Interviewer: Which surface does the binder cover?

Designer: A mostly helical patch, mixing charged and hydrophobic side chains, on a NarL/FixJ family DNA-binding response regulator from Nocardioides. All structures and binding outcomes here come from computation, not measurement.

Interviewer: The target reads: MATATIPAQPIQLTRTPEPATVPGRREVKLTPREADVLTLLAMGRSNAEIAEELFVSICTVKSHVRRLLTKMNRRDRLQLVVTAYTSGFMGERAVAPRPQHACHCAA

The starting nanobody, numbered sequentially rather than by an antibody scheme, reads: QVQLQESGGGLVQPGGSLRLSCAASGSTSNFHRMGWYRQAPGKQRELVAAIYLFGSTNYADSVKGRFTISRDNAKNTVYLQMNSLKPEDTAVYYCTARDAYTGRTYWGQGTQVTVSS

Modelled complex:
């Protein structure tokens, strides 16, 4: 019954040396670059925008997203965003994602 | 509101070292990206180094192994340690800070670095 009722285990994301551990949660350790990608992804940035922000190719960003999907055992990008907020990864700066137009639209 | 205050520029001989500092004020949160650009006379402004909130970094190929970027999130400050300086490093160095929530990039006024005998 456990495999039928929980398609993905709750996870605890670790981006510091002292992760918070919750009983029944699987610990997932992120590299600094993976954490930066997840942050931008959770703020609603596209792969192209993340590539520009990090000064890397879009192919590199896609590789990081693929690694995130695997590490976090999630099926798609939306699930990564949800997990970033529900796990507490976004922390005290976890404000509702700002409209992307406010970031890219002149005035 | 947000102001970037650069320091540490100057004149230095080839092979010498300088450390640039840039403190950001007027912000209630840490910037996702802080970094340094430079512009030499007659050239386009170029990225020198960037550092992200969780410590990942990027460097221009021309400075890899000689420059080290670091940040102190508690002080909202970014540093650039510049070693083994060459005449081609002569430029105005600009501090930058980027707020990922708004997409806004802030720039300092620039500090002159001159590497000359």
């Amino acid at each position: 019954m456990a495999t039928a009722t929980i398609p993905a285990q709750p996870i605890q994301l670790t981006r510091t040396p002292e992760p918070a551990t919750v009983p029944g949660r699987r610990e997932v350790k992120l590299t600094p670059r993976e954490a930066d990608v997840l942050t931008l992804l959770a703020m609603g940035r596209s792969n192209a925008e993340i590539a520009e922000e990090l000064f890397v190719s879009i192919c590199t960003v896609k590789s990081h997203v693929r690694r995130l999907l695997t590490k976090m055992n999630r099926r798609d990008r939306l699930q990564l965003v949800v997990t970033a907020y529900t796990s507490g990864f976004m922390g005290e700066r976890a404000v509702a994602p700002r409209p992307q137009h406010a970031c890219h639209c002149a005035a | 509101q947000v102001q970037l205050q650069e320091s540490g520029g100057g004149l230095v001989q080839p092979g010498g070292s300088l450390r640039l500092s840039c403190a950001a004020s007027g912000s209630t949160s840490n910037f996702h990206r802080m970094g340094w650009y430079r512009q030499a006379p007659g050239k386009q402004r170029e990225l020198v180094a960037a550092i992200y909130l969780f410590g990942s970094t990027n460097y221009a190929d021309s400075v890899k192994g000689r420059f080290t970027i670091s940040r102190d999130n508690a002080k909202n400050t970014v540093y650039l340690q510049m070693n083994s300086l060459k005449p081609e490093d002569t430029a105005v160095y600009y501090c930058t800070a980027r707020d990922a929530y708004t997409g806004r990039t802030y720039w300092g006024q620039g500090t002159q670095v001159t590497v000359s005998s």

If the binder carries Y52K and F54S, does binding get stronger?

Designer: No, predicted binding weakens sharply. In CDR2, Y52 rests against target D36, E53 and L54, and F54 against target R15, A35, D36 and F89. With both rings gone, no reliable pose emerges.

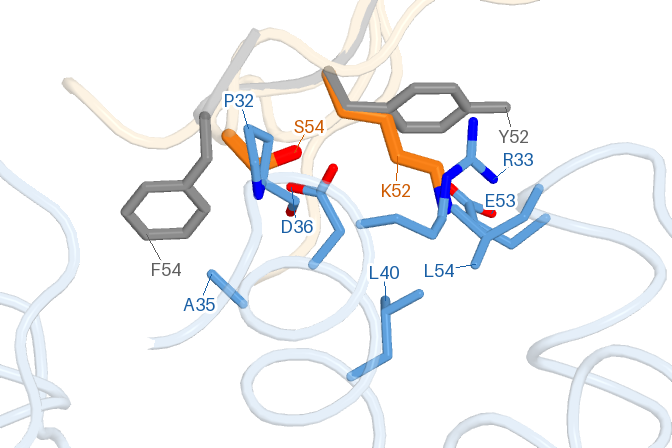
F54S and Y52K overlaid on the earlier pose near target D36 and E53, with old side chains gray, new ones orange and target residues blue. Only one of the repeated predictions is pictured each time, with dashes for its possible hydrogen bonds; the description keeps to bonds found in a majority of the models.

Interviewer: What is the expected affinity change for T57V?

Designer: None to speak of. The CDR2 backbone hydrogen bond to target R33 fades to a glancing contact, apparently at little cost. T57 stays.

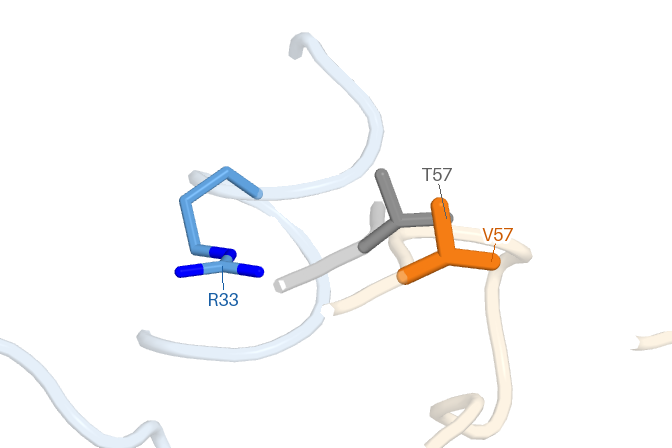
T57V beside target R33.

Interviewer: Do N58Q and A100E make it bind better?

Designer: No, it is predicted to bind worse. In CDR2, Q58 leans on target F55 but lacks N58's hydrogen bonds to target R33 and the L54 backbone. That loss may outweigh the salt bridge E100 makes from CDR3 to target R93.

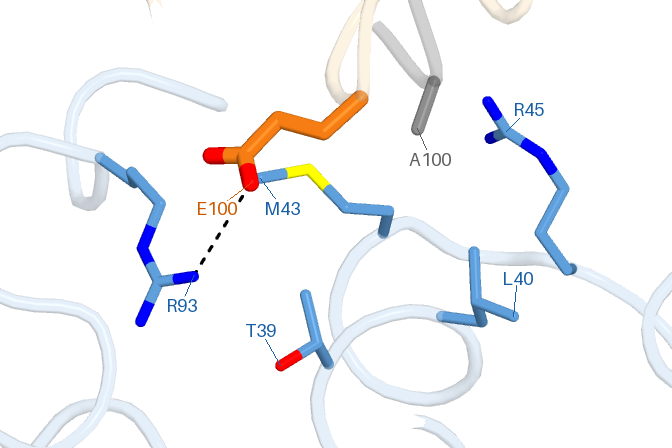
A100E near target M43, R45 and R93.

Interviewer: True or false: the Y52G variant binds less tightly than the running best.

Designer: True, far less tightly in the prediction, with no dependable pose. Glycine removes the ring's packing and the hydrogen bond to the target's E53 backbone, suggesting that this tyrosine anchors CDR2.

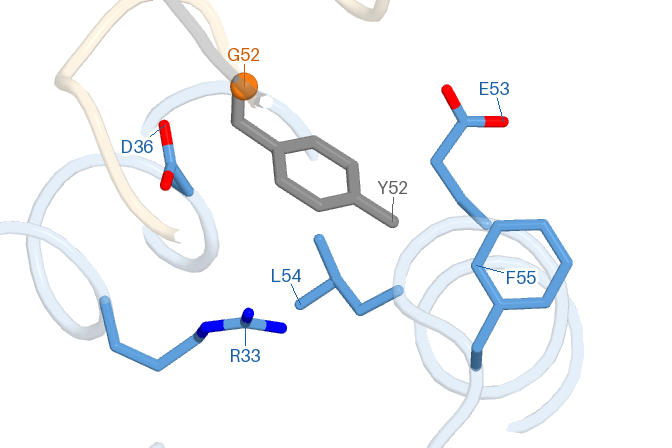
Y52G overlaid on the earlier pose near target D36, E53 and L54.

Interviewer: How does L53T affect the interaction?

Designer: It is predicted to strengthen it, making this the running best. L53 only grazes target D36 and R93, while T53 hydrogen-bonds to D36 through its backbone, although binder Y101 loses its bond to the R93 backbone. The loop may simply settle better.

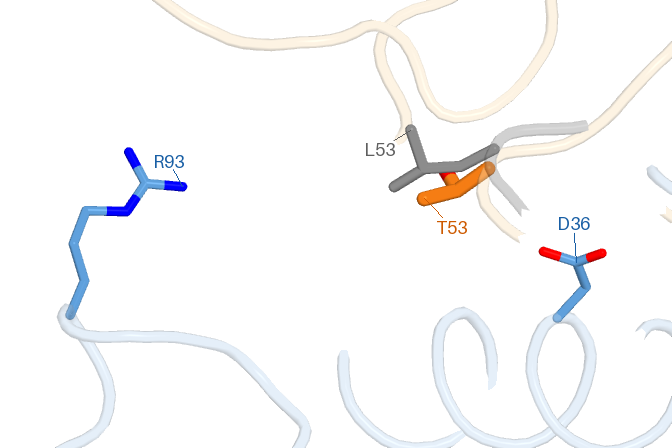
L53T near target D36 and R93.

Interviewer: With H32E, does binding get stronger?

Designer: No, modelled binding falls steeply. In CDR1, H32 touches target L40 and hydrogen-bonds to target E53. Glutamate gains a salt bridge to target R45, but gives up those contacts and puts a negative charge near E53, probably a poor trade.

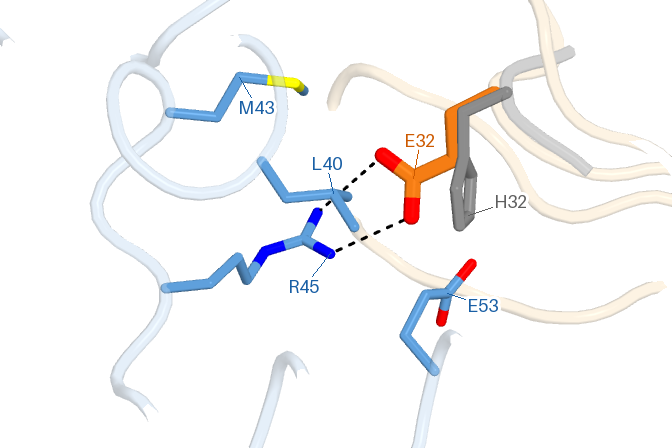
H32E near target L40, R45 and E53.

Interviewer: What affinity change is expected from F54Q with S56F?

Designer: A large decrease, with no trustworthy pose. The F54 ring goes, as do serine's hydrogen bonds to target R33 and D36. Either loss could be responsible.

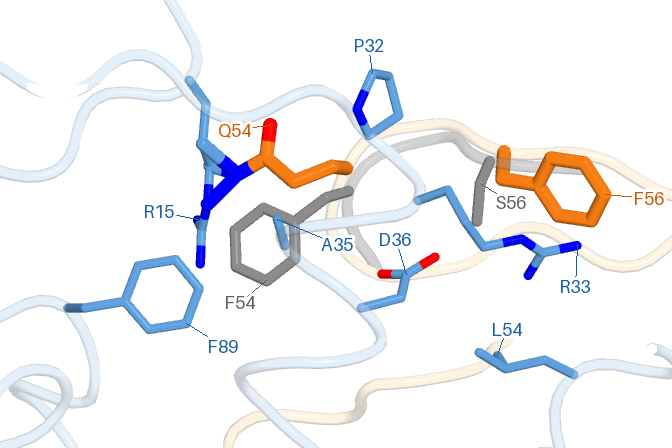
F54Q and S56F near target R15, R33, D36 and F89.

Interviewer: Do N58W and R98N improve binding?

Designer: No, predicted binding is much worse. W58 trades asparagine's hydrogen bonds for packing against target F55, and N98 in CDR3 loses arginine's salt bridge to target E53. Binder S56 and T57 also lose backbone hydrogen bonds.

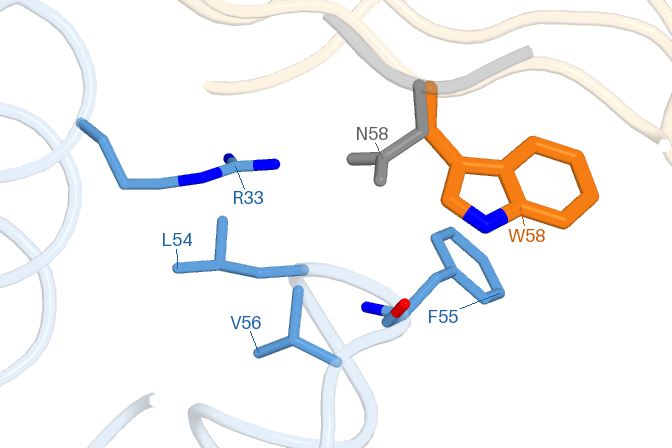
N58W near target R33, L54 and F55.

Interviewer: True or false: Y52V with S56G binds less tightly than the running best.

Designer: True, by a wide predicted margin, and the pose is uncertain. Valine lacks tyrosine's reach toward target E53 and L54, and glycine has no hydroxyl to offer target R33 and D36.

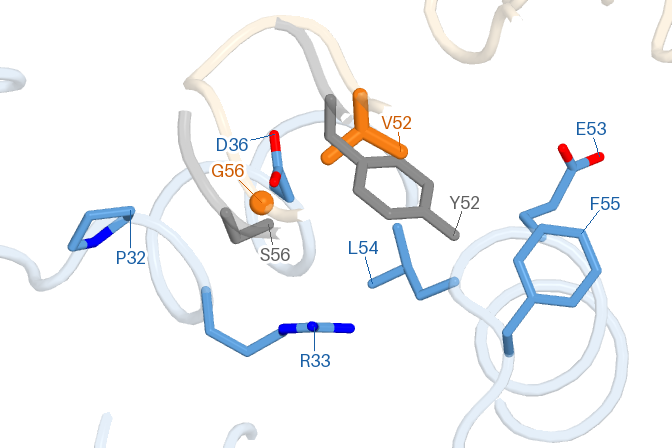
Y52V and S56G overlaid on the earlier pose near target R33, D36 and E53.

Interviewer: How do T53I and S56N alter the interaction?

Designer: They weaken it greatly in the model. N56 keeps contact with target P32 and D36 but loses target R33, and I53 makes no lasting contact. Binder F54 and T57 lose backbone hydrogen bonds too, suggesting a displaced loop.

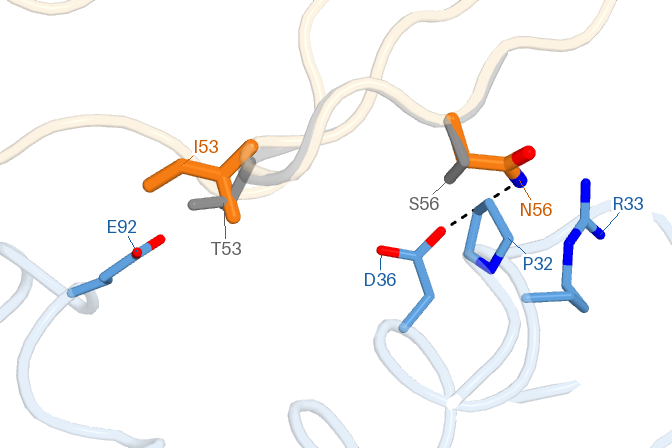
S56N and T53I near target P32, R33 and D36, with the old binder overlaid on the new pose.

Interviewer: If the binder carries just S56R, is binding stronger?

Designer: No, it is predicted to be far weaker, without a credible pose. Serine nestles against target P32 and R33 while bonding to D36. Arginine is probably too long, and brings positive charge toward R33.

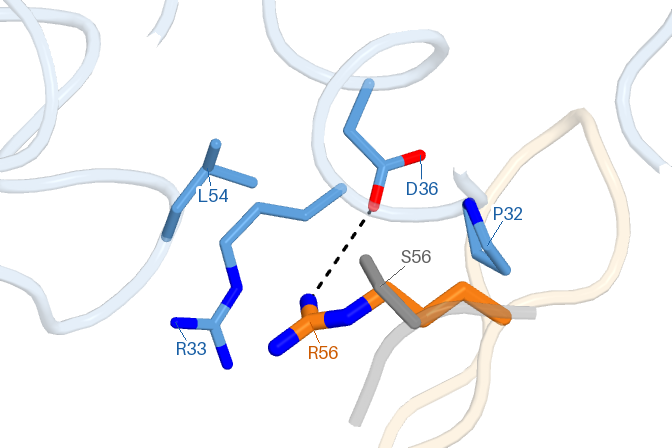
S56R near target P32, R33 and D36.

Interviewer: What is the expected affinity change for F54H with G103R?

Designer: An increase, and this becomes the running best. H54 retains phenylalanine's packing and adds hydrogen bonds to target T39 and, through its backbone, R15. In CDR3, where glycine had no stable contact, R103 forms a salt bridge with target E49, despite lying against positively charged target R45. Either change, or both, could explain the gain.

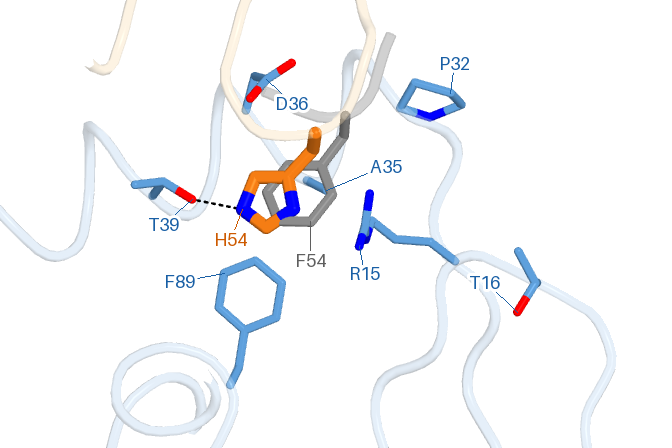
F54H among target R15, A35, D36, T39 and F89.

Interviewer: Does G55N make it bind better?

Designer: No, predicted binding stays about the same. Both residues merely brush target P32 and D36 from CDR2, so G55 stays.

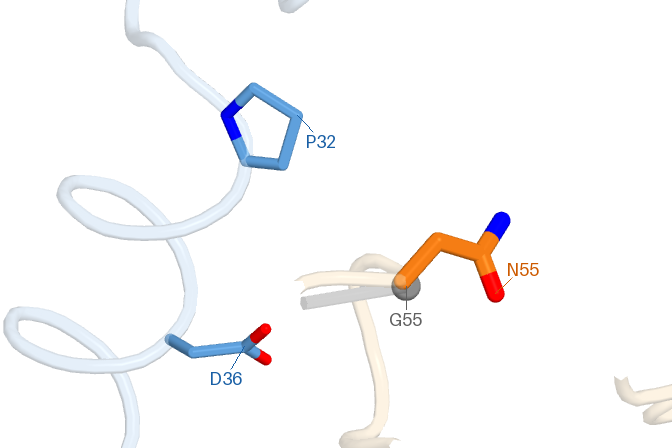
G55N near target P32 and D36.

Interviewer: True or false: R98L with Y101H binds less tightly than the running best.

Designer: True, the predicted loss is large, and no convincing pose remains. Leucine cannot form arginine's salt bridge to target E53, and histidine offers target M43 a smaller, more polar ring. Their separate effects are unknown.

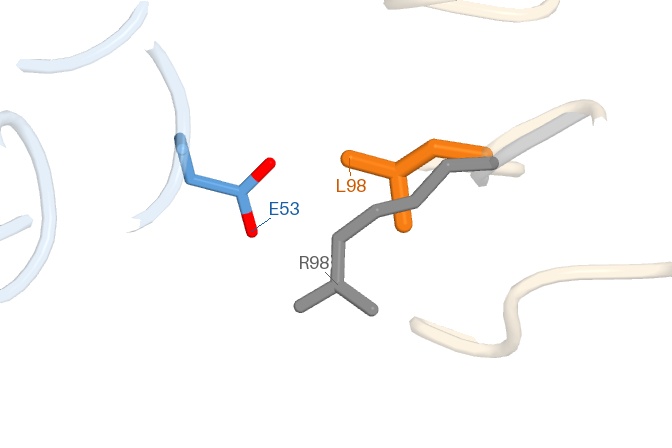
R98L overlaid on the earlier pose beside target E53.

Interviewer: How does the binder's R33Y affect the interaction?

Designer: It is expected to weaken it severely. This CDR1 tyrosine still meets target F55, but arginine's salt bridge and hydrogen bond to target E53 vanish, and binder R98 stops packing there. Hydrophobic contact alone seems insufficient.

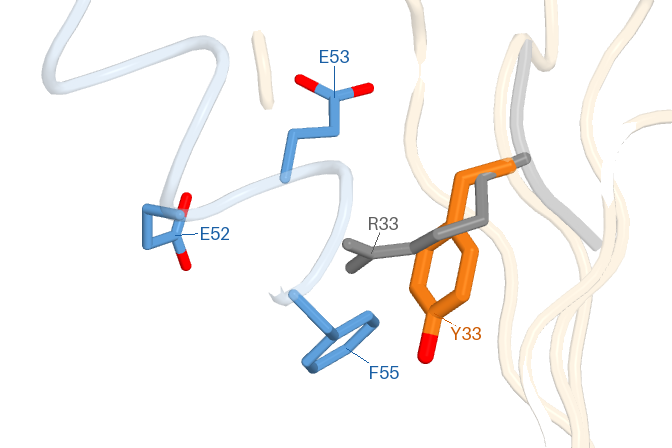
Binder R33Y near target E52, E53 and F55.

Interviewer: With G55F and S56Q, does binding strengthen?

Designer: No, predicted binding drops heavily, and the binder has no reliable placement. Both residues grow beside target P32 and D36, plausibly crowding the loop and disrupting the hydrogen bonds serine made.

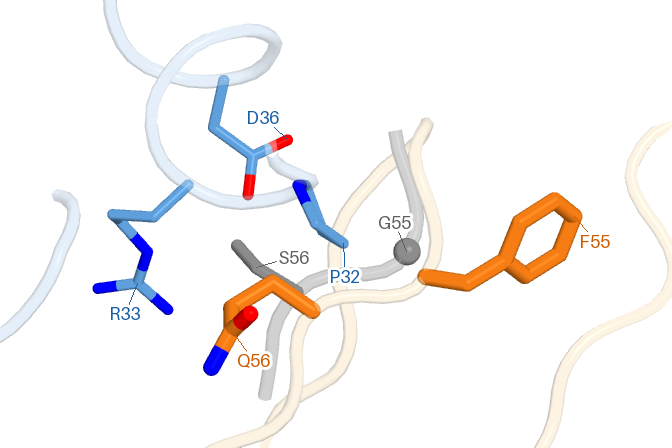
S56Q and G55F near target P32, R33 and D36.

Interviewer: What affinity change is expected for S56K with R103Y?

Designer: A large decrease, with the pose unresolved. Tyrosine cannot keep the salt bridge to target E49, and lysine puts a long, positive side chain by target R33. Given S56R, the lysine alone might account for it.

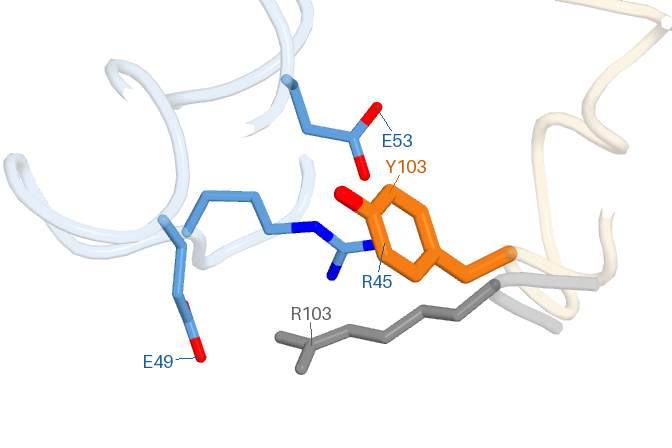
R103Y overlaid on the earlier pose near target R45, E49 and E53.

Interviewer: Do T53L and A100L make it bind better?

Designer: Yes, predicted binding goes up, and both join the running best. L100 keeps alanine's contacts with target M43 and R45 and also reaches target T39. T53 had slipped to faint contact, and the restored leucine makes the backbone bond to target D36, so that bond doesn't require threonine. Binder R98 gains a salt bridge to target E52, while binder R33 loses its own to E53. Fuller packing at 100 may help, though neither change is isolated.

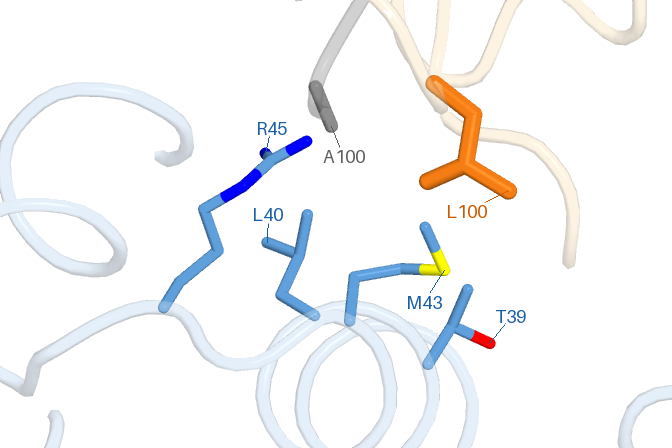
A100L near target T39, M43 and R45.

Interviewer: True or false: R98K with L100K binds less tightly than the running best.

Designer: True, predicted binding is weaker. K98 pairs with target E53 but no longer E52, and K100 loses target T39. Binder R33 regains its salt bridge to E53, apparently without making up the difference.

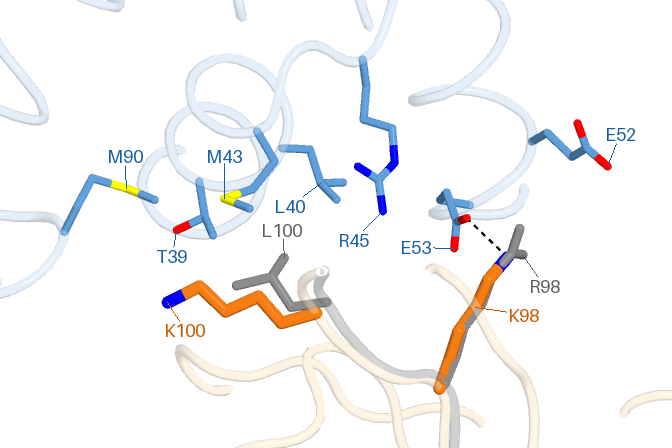
L100K and R98K near target T39, M43, E52 and E53.

Interviewer: Which design is best overall?

Designer: The one carrying F54H, A100L and G103R, with leucine back at 53. It has a confidently modelled interface and far better predicted binding than the start.

Its sequence is: QVQLQESGGGLVQPGGSLRLSCAASGSTSNFHRMGWYRQAPGKQRELVAAIYLHGSTNYADSVKGRFTISRDNAKNTVYLQMNSLKPEDTAVYYCTARDLYTRRTYWGQGTQVTVSS

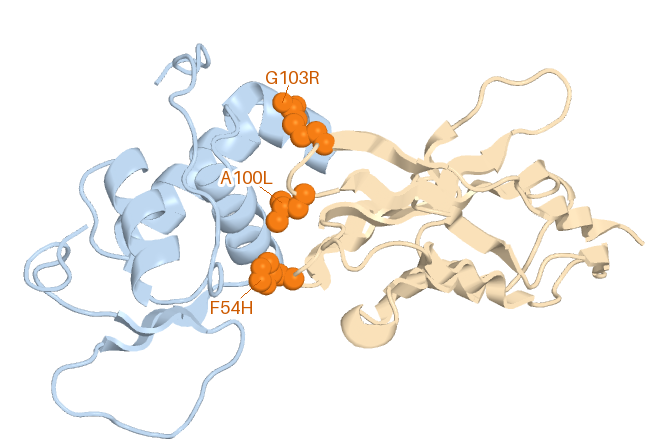
The final complex, with the target pale blue, the binder pale orange and side chains differing from the start as orange spheres.

Interviewer: What does this target want from a binder?

Designer: The predictions favor a CDR2 fitted closely around target R33 and D36, with tyrosine at 52, a small serine at 56, a ring at 54 (histidine in the best design) and asparagine at 58. They favor binder H32 beside target L40, and arginines at 33, 98 and 103 facing the acidic patch of target E49, E52 and E53. Leucine at 100 and tyrosine at 101 cover target M43. Support for 54, 58, 98, 100, 101 and 103 comes only from paired changes.

Positions 53, 55 and 57 tolerate some variation. The predictions argue against stripping the ring from 52, enlarging 56, placing an acid at 32, or trading the hydrogen bonds and salt bridges to target R33 and E53 for packing alone.